# Mutating a minibinder against an Acidimicrobiales DUF433 protein

The target is a DUF433 domain-containing protein from Acidimicrobiales, possibly just one domain of it.

Target sequence: MERITIDPKVMGGVPCLRGLRIPVATVVNMIAGGMTPEQVVDELPPLELDDVRAALRYAADAVADREIPLQPAG

Starting design, a 79-residue minibinder: SVSERFARRVRAALLFARDNRDIHRAAGEPVPEGVLRLLRRAELYHANLPELIGRLSDAEMERSIADFRRAPSELARSQ

Here is the predicted structure of the unmutated complex.
């Protein structure tokens, strides 16, 4: 499923959902802020539930492939 | 509750608009005017959220939810 798109012409090439100007990071931040996937879709009607899942999967994969040099503040 | 959905909608709009602004700026691109309008409105509502919840009727909050939902949807689809 090609739900994550990276296009230099769209928001400077950050990962977005289906070519929409909705960054993966924004979806992740909404979830981190306490929204359910259903609420995220309700707030951003072009999204589908599978888009939220894809965004979370992409973020998890991206973190798994990177060093995270910062330690938690607490 | 309608007030919980209203608060959540305002926070969602604020987060969307801030990220959009910041990403455009990082790319060296002009920030679309629609993003700046949404950001100013979302910041105003967020800053006054307890007062607005205490003052607005459920119907007024529902209307605001719909209005805040429309702008990000339009911006997400912009060509």

The binder sits on the target through helices 1 and 3. Along helix 1, its Arg8, Arg9 and Ala12 face the target's Met35, Gln39 and Glu43, while its Leu15, Phe16 and Asp19 meet the target's Thr26, Asn29, Met30 and Leu44. Further along, binder Asn20, Ile23 and His24 gather around target Met11. Helix 3 runs past the target's Asp42, Pro45 and Pro46 to reach Arg21 and Ile22.

Nothing here is measured: the structures are predicted, and every effect on binding is a computed judgment of the modelled interface.

## 1. p.Glu29Arg

With p.Glu29Arg, predicted affinity is much lower. Glu29, in a binder loop, only grazes the target's Pro8, Met11 and Gly12, yet the arginine version cannot be placed reliably on the target. The reversed charge or extra length may be responsible, but such light contacts do not explain the size of the loss.

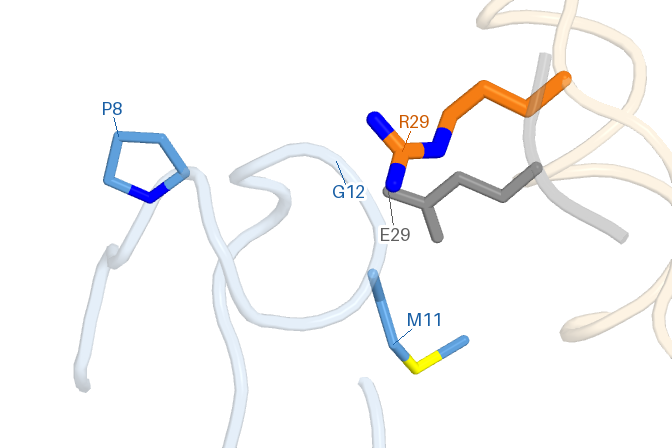
Close-up of p.Glu29Arg by target Pro8, Met11 and Gly12, with the old side chain gray, the new one orange and target residues blue. The close-ups each come from a single predicted structure, whose polar contacts are dashed; only those that persist from model to model count as bonds in the text.

## 2. p.Ile23Ala

The p.Ile23Ala design is predicted to bind far worse. The isoleucine on helix 1 rests against a hydrophobic patch formed by the target's Met11, Val14 and Pro23. Alanine is probably too small to cover that patch, and no dependable complex emerges.

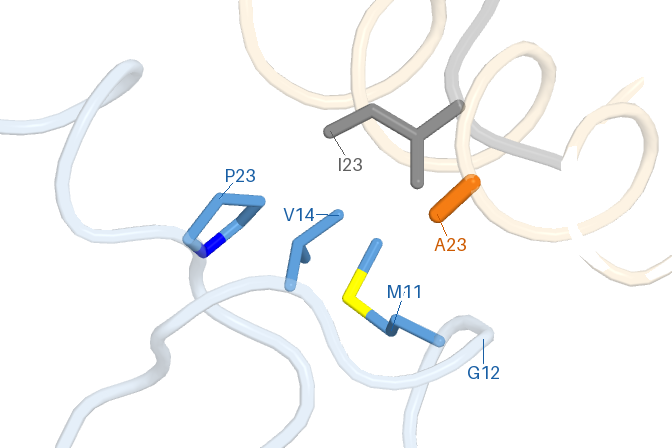
The p.Ile23Ala site with target Met11, Gly12, Val14 and Pro23.

## 3. p.Asn20Gln

For p.Asn20Gln, predicted binding is stronger. Both amides lie against target Met11, but glutamine also hydrogen bonds to the backbone of target Arg21. Its extra methylene likely supplies the reach, and the new bond seems to outweigh a lost contact between binder Ser73 and target Pro45. This design becomes the parent sequence, on which the next mutation is made.

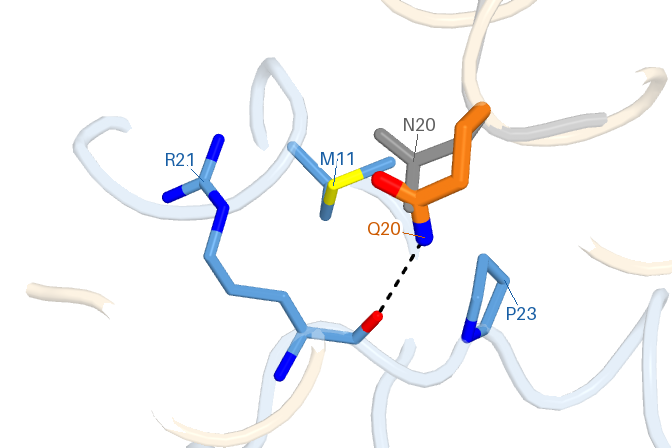
A view of p.Asn20Gln with target Met11, Arg21 and Pro23.

## 4. p.Leu15Ile

The mutation p.Leu15Ile gives a predicted gain. This helix 1 position touches the target's Asn29 and Met30 before and after, so the contacts offer no clear reason. Isoleucine branches closer to the backbone and may simply fit that surface more snugly. Ile15 joins Gln20 in the parent sequence.

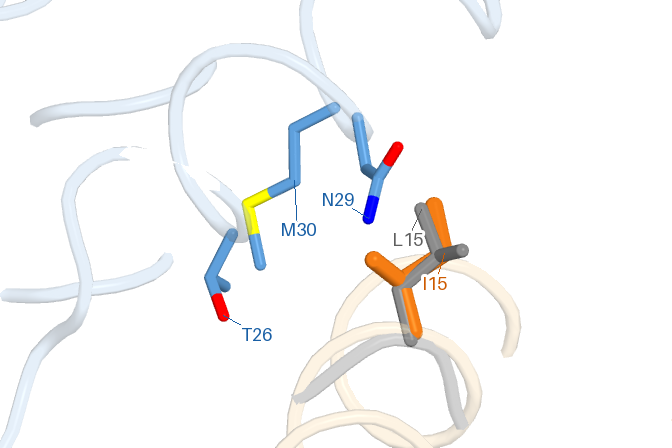
The p.Leu15Ile site beside target Thr26, Asn29 and Met30.

## 5. p.Arg41Lys

Predicted affinity is essentially unchanged by p.Arg41Lys. Neither side chain at this helix 2 position makes lasting contact with the target, and the positive charge is preserved. The parent sequence keeps Arg41.

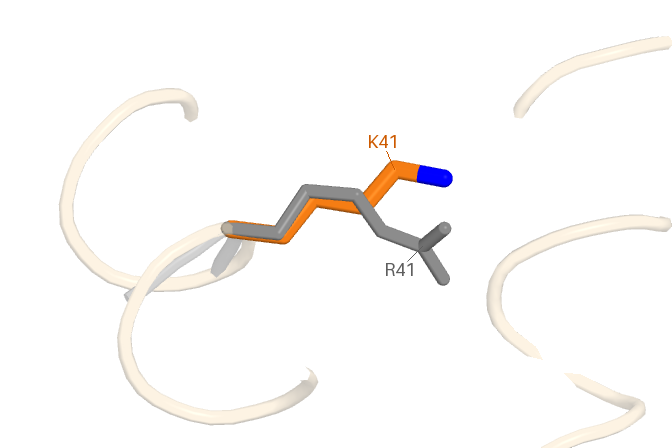
Close-up of p.Arg41Lys, with no target residue near enough to be drawn.

## 6. p.Asp19Met/p.Gln20Asp

Together, p.Asp19Met/p.Gln20Asp produce a large predicted loss. In the parent sequence, Asp19 hydrogen bonds to the target's Thr26 and Asn29, whereas methionine only leans on target Ala25 and Thr26. The shorter Asp20 loses the bond to the target's Arg21 backbone and hardly reaches its Met11.

Binder His24 and Arg69 also lose their packing on target Met11 and Pro45, respectively. Giving up hydrogen bonds at two adjacent positions is a plausible cause, though the blame cannot be divided between the mutations.

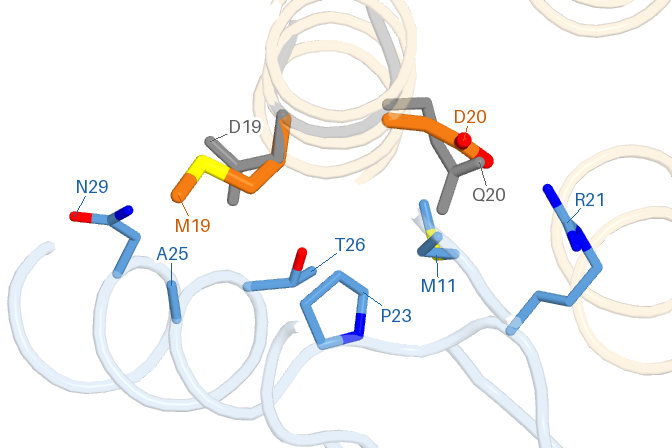
The p.Asp19Met/p.Gln20Asp pair with target Met11, Arg21, Pro23, Ala25, Thr26 and Asn29.

## 7. p.Arg69Lys

With p.Arg69Lys, the design is predicted to bind about as well as the parent sequence. On helix 3, lysine does what arginine does: it forms a salt bridge with target Asp42, hydrogen bonds to that residue's backbone and lies against target Pro45. Arg69 stays.

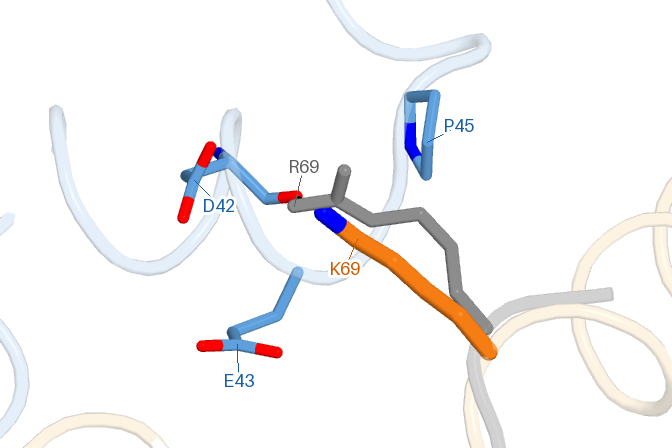
A view of p.Arg69Lys with target Asp42, Glu43 and Pro45.

## 8. p.Gln20Thr/p.Gln79Thr

Predicted binding is weaker for p.Gln20Thr/p.Gln79Thr. Thr20 still meets target Met11 but lacks glutamine's bond to the target's Arg21 backbone. The binder's last residue, 79, merely brushes target Arg21 in either form.

Binder Phe16 also comes off target Leu44, and binder His24 off target Met11. Shortening residue 20 is the likelier cause, although neither mutation is tested alone.

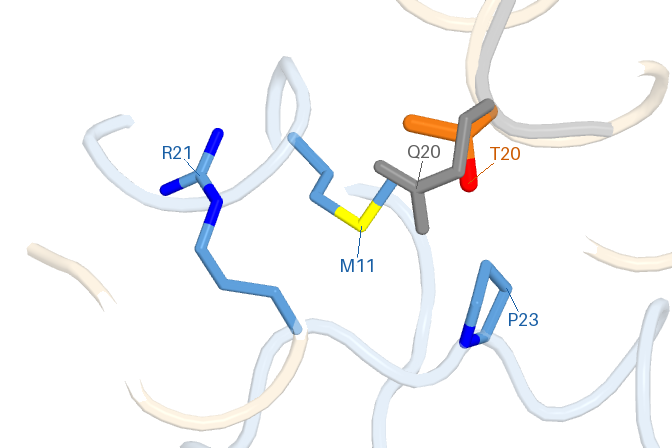
Close-up of p.Gln20Thr with target Met11, Arg21 and Pro23.

## 9. p.Ile23Glu

Under p.Ile23Glu, predicted affinity is far lower. Isoleucine's packing on the target's Met11, Val14 and Pro23 gives way to a complex too uncertain to interpret. A carboxylate would be costly to bury against those nonpolar groups. Taken with the alanine result, this suggests the position needs both bulk and hydrophobicity.

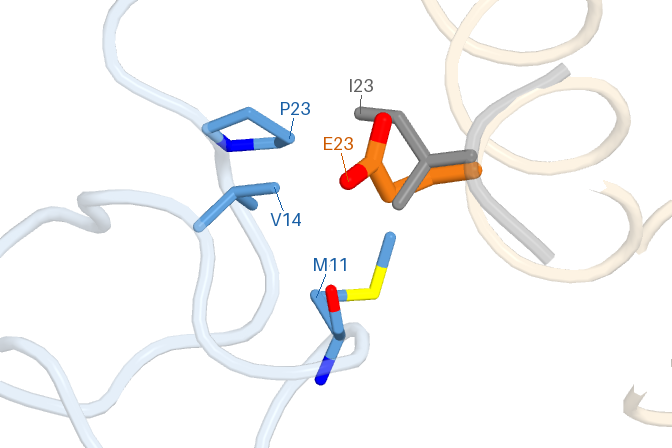
The p.Ile23Glu site facing target Met11, Val14 and Pro23.

## 10. p.Asp22Arg/p.Arg77Leu

The double mutant p.Asp22Arg/p.Arg77Leu is predicted to bind better. On helix 1, Asp22 has no consistent target partner, while arginine just reaches the target's Ala25 and Asn29. On helix 3, Arg77's packing on target Pro46 is replaced by a glancing contact between leucine and target Leu20.

Elsewhere, binder Arg8 gains a salt bridge to target Asp42, and binder Phe16 loses target Leu44. These mixed changes do not single out a cause. Both mutations enter the parent sequence.

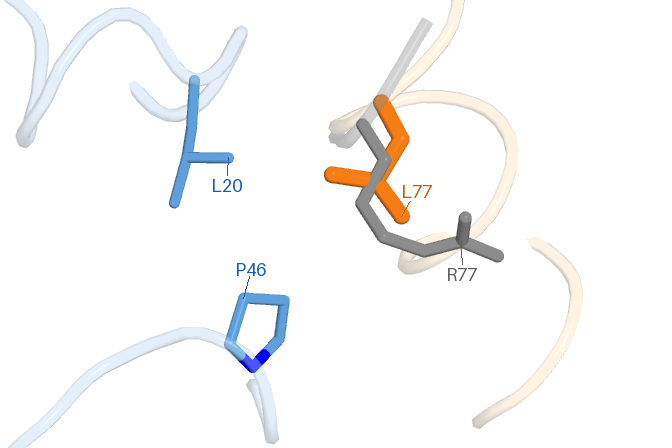
A view of p.Arg77Leu with target Leu20 and Pro46.

## 11. p.Arg11Ile

A predicted loss follows p.Arg11Ile. Either side chain at this helix 1 position only skims target Met35. Binder Phe16 regains target Leu44, but binder Arg8 loses its salt bridge to target Asp42. The effect may be indirect, through removing a positive charge from the stretch that faces the target's acidic residues.

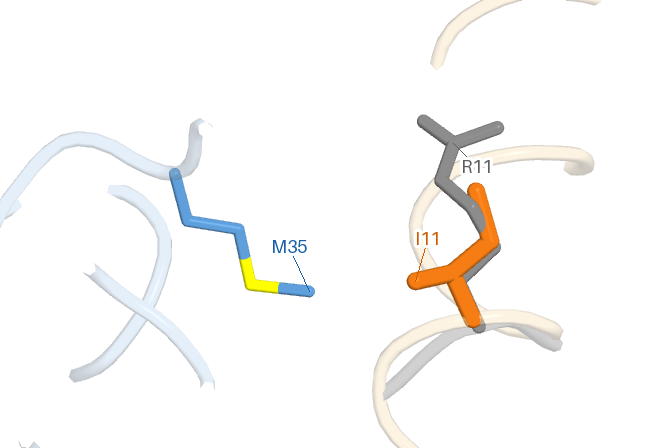
Close-up of p.Arg11Ile next to target Met35.

## 12. p.Ile15His

Predicted binding is much weaker with p.Ile15His. Isoleucine nestles against the target's Asn29 and Met30, whereas the histidine design finds no trustworthy placement. Since leucine and isoleucine are both accommodated, a flat, polar ring is probably a poor match for a spot that suits aliphatic side chains.

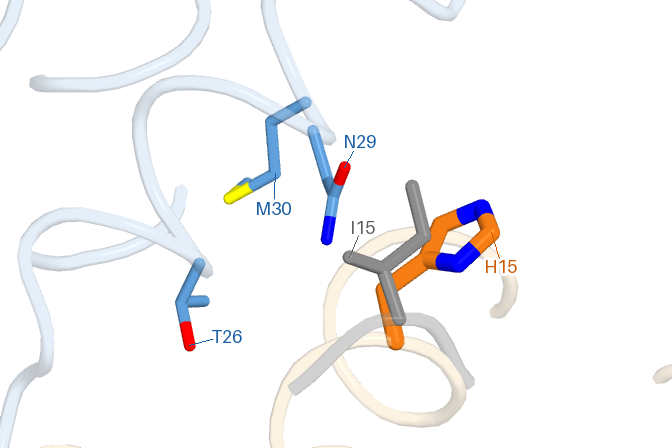
The p.Ile15His site with target Thr26, Asn29 and Met30.

## 13. p.Gln20Asn/p.Arg22Asp

Restoring two starting residues, p.Gln20Asn/p.Arg22Asp brings a large predicted loss. Asn20 keeps target Met11 but drops the bond to the target's Arg21 backbone, and Asp22 gives up arginine's light contact with target Ala25 and Asn29. A new bond from binder Arg11 to the backbone of target Gly33 evidently does not compensate.

The result agrees with the earlier preference for Gln20, but it does not isolate what Arg22 contributes.

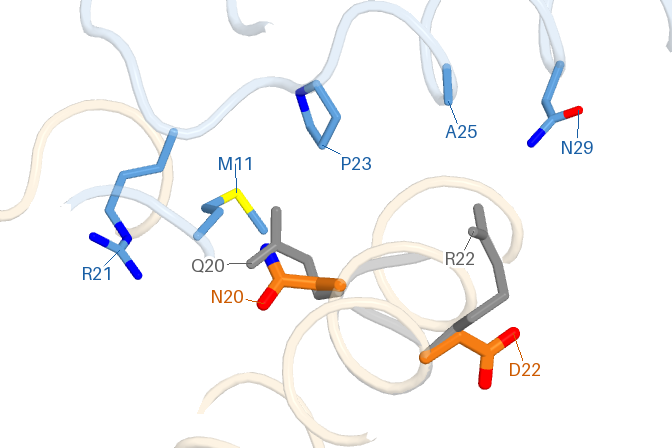
The p.Gln20Asn/p.Arg22Asp pair with target Met11, Arg21, Pro23, Ala25 and Asn29.

## 14. p.Arg37Glu/p.Pro72Ile

For p.Arg37Glu/p.Pro72Ile, predicted affinity is higher. Residue 37, on helix 2, has no steady partner on the target in either form. On helix 3, Pro72 grazes only target Leu44, while isoleucine lightly touches the target's Glu43, Leu44 and Pro45.

Binder Phe16 returns to target Leu44, although binder Arg9 loses its bond to the target's Glu43 backbone. Replacing proline may steady the helix and add nonpolar surface, but the charge reversal could also contribute. The parent sequence takes both mutations.

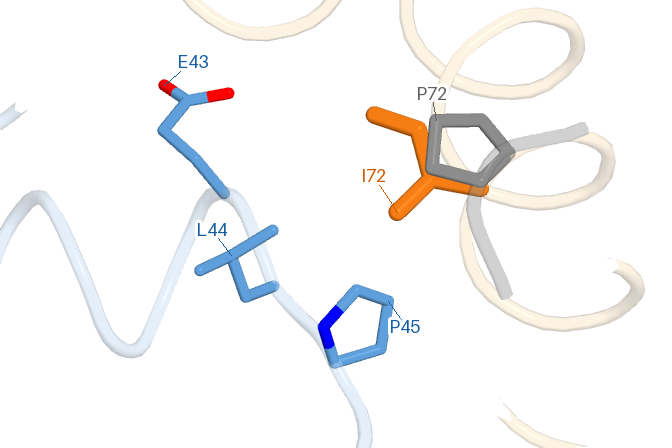
A view of p.Pro72Ile with target Glu43, Leu44 and Pro45.

## 15. p.Ala76Pro

The p.Ala76Pro design is predicted to bind much worse. Near the end of helix 3, Ala76 forms a main-chain hydrogen bond with target Arg21 and tucks against target Ile22. Proline loses both, retaining only a faint contact with target Arg21. Its ring restricts the backbone and removes the amide hydrogen, and either could disrupt this pairing.

Binder Leu77 takes over a main-chain bond to target Arg21, and binder Ala12 and Arg69 gain contacts with target Met35 and Asp42, respectively. The rearrangement does not rescue the design.

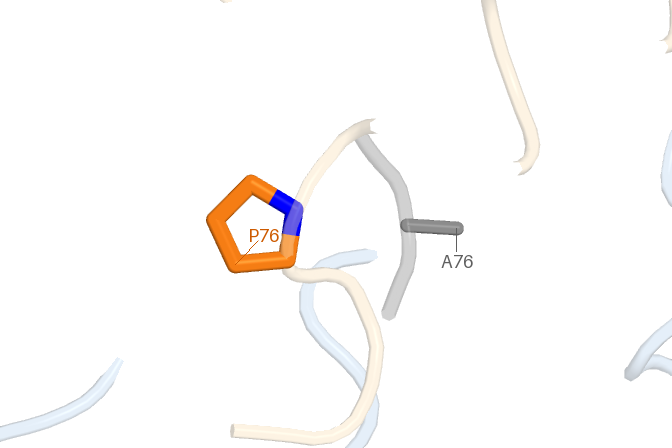
Close-up of p.Ala76Pro, with the old binder laid onto the new pose and no target residue near enough to be drawn.

## 16. p.Arg69Tyr

Predicted binding holds roughly level with p.Arg69Tyr. In the current parent sequence, Arg69 simply lies against target Pro45, and tyrosine does likewise, suggesting that packing here needs no charge. Binder Phe16 loses target Leu44 without an evident penalty. Arg69 is retained.

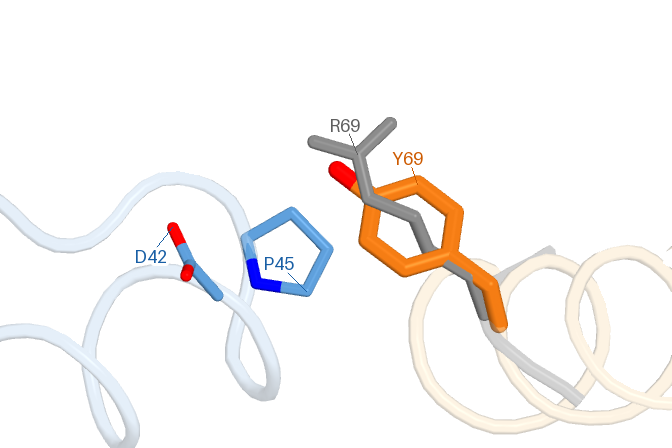
The p.Arg69Tyr site with target Asp42 and Pro45.

## 17. p.Ser73Gln

There is no clear predicted change with p.Ser73Gln. Serine on helix 3 scarcely reaches target Pro45, while the longer glutamine settles against it. That added contact apparently contributes little, and the parent sequence keeps Ser73.

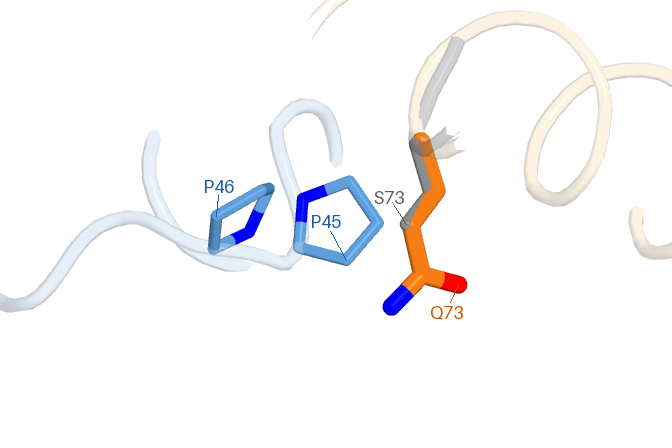
A view of p.Ser73Gln with target Pro45 and Pro46.

## The resulting design and what the target favors

The best overall is design 14, which carries p.Leu15Ile/p.Asn20Gln/p.Asp22Arg/p.Arg37Glu/p.Pro72Ile/p.Arg77Leu. Its interface is modelled with confidence, and it is predicted to bind far better than the starting design.

Final sequence: SVSERFARRVRAALIFARDQRRIHRAAGEPVPEGVLELLRRAELYHANLPELIGRLSDAEMERSIADFRRAISELALSQ

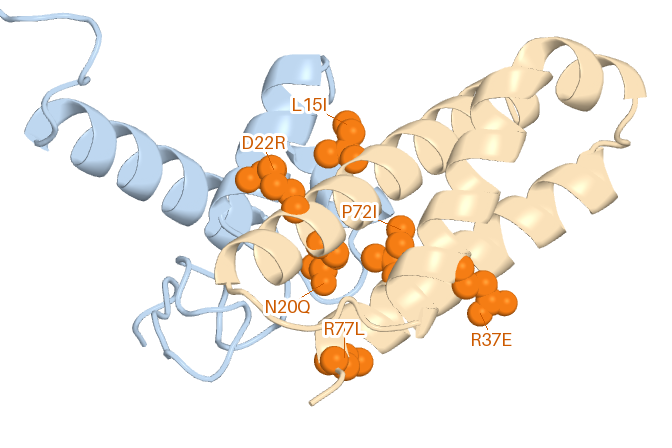
The whole final complex, with the target pale blue, the binder pale orange and side chains that differ from the start as orange spheres.

The predictions favor an interface carried mainly by helix 1. Binder position 23 wants a bulky hydrophobic side chain for the target's Met11, Val14 and Pro23, and position 15 an aliphatic one, preferably isoleucine, for target Met30. Between them, the favored designs use Gln20 to reach the target's Arg21 backbone and Asp19 to hydrogen bond with its Thr26 and Asn29.

Binder Arg8 and Arg9 pair with target Glu43, and binder Phe16 covers target Thr26 and Leu44, though none of the three is mutated here. On helix 3, the predictions favor Ala76, with its main chain bonded to target Arg21. Binder positions 41, 69 and 73 tolerate the alternatives tried.

The changes to avoid in the binder, going by these models, are a tiny or charged residue at 23, histidine at 15, shorter side chains at 20 and proline at 76. Even lightly contacting positions need care, since arginine at 29 and isoleucine at 11 both lower predicted affinity.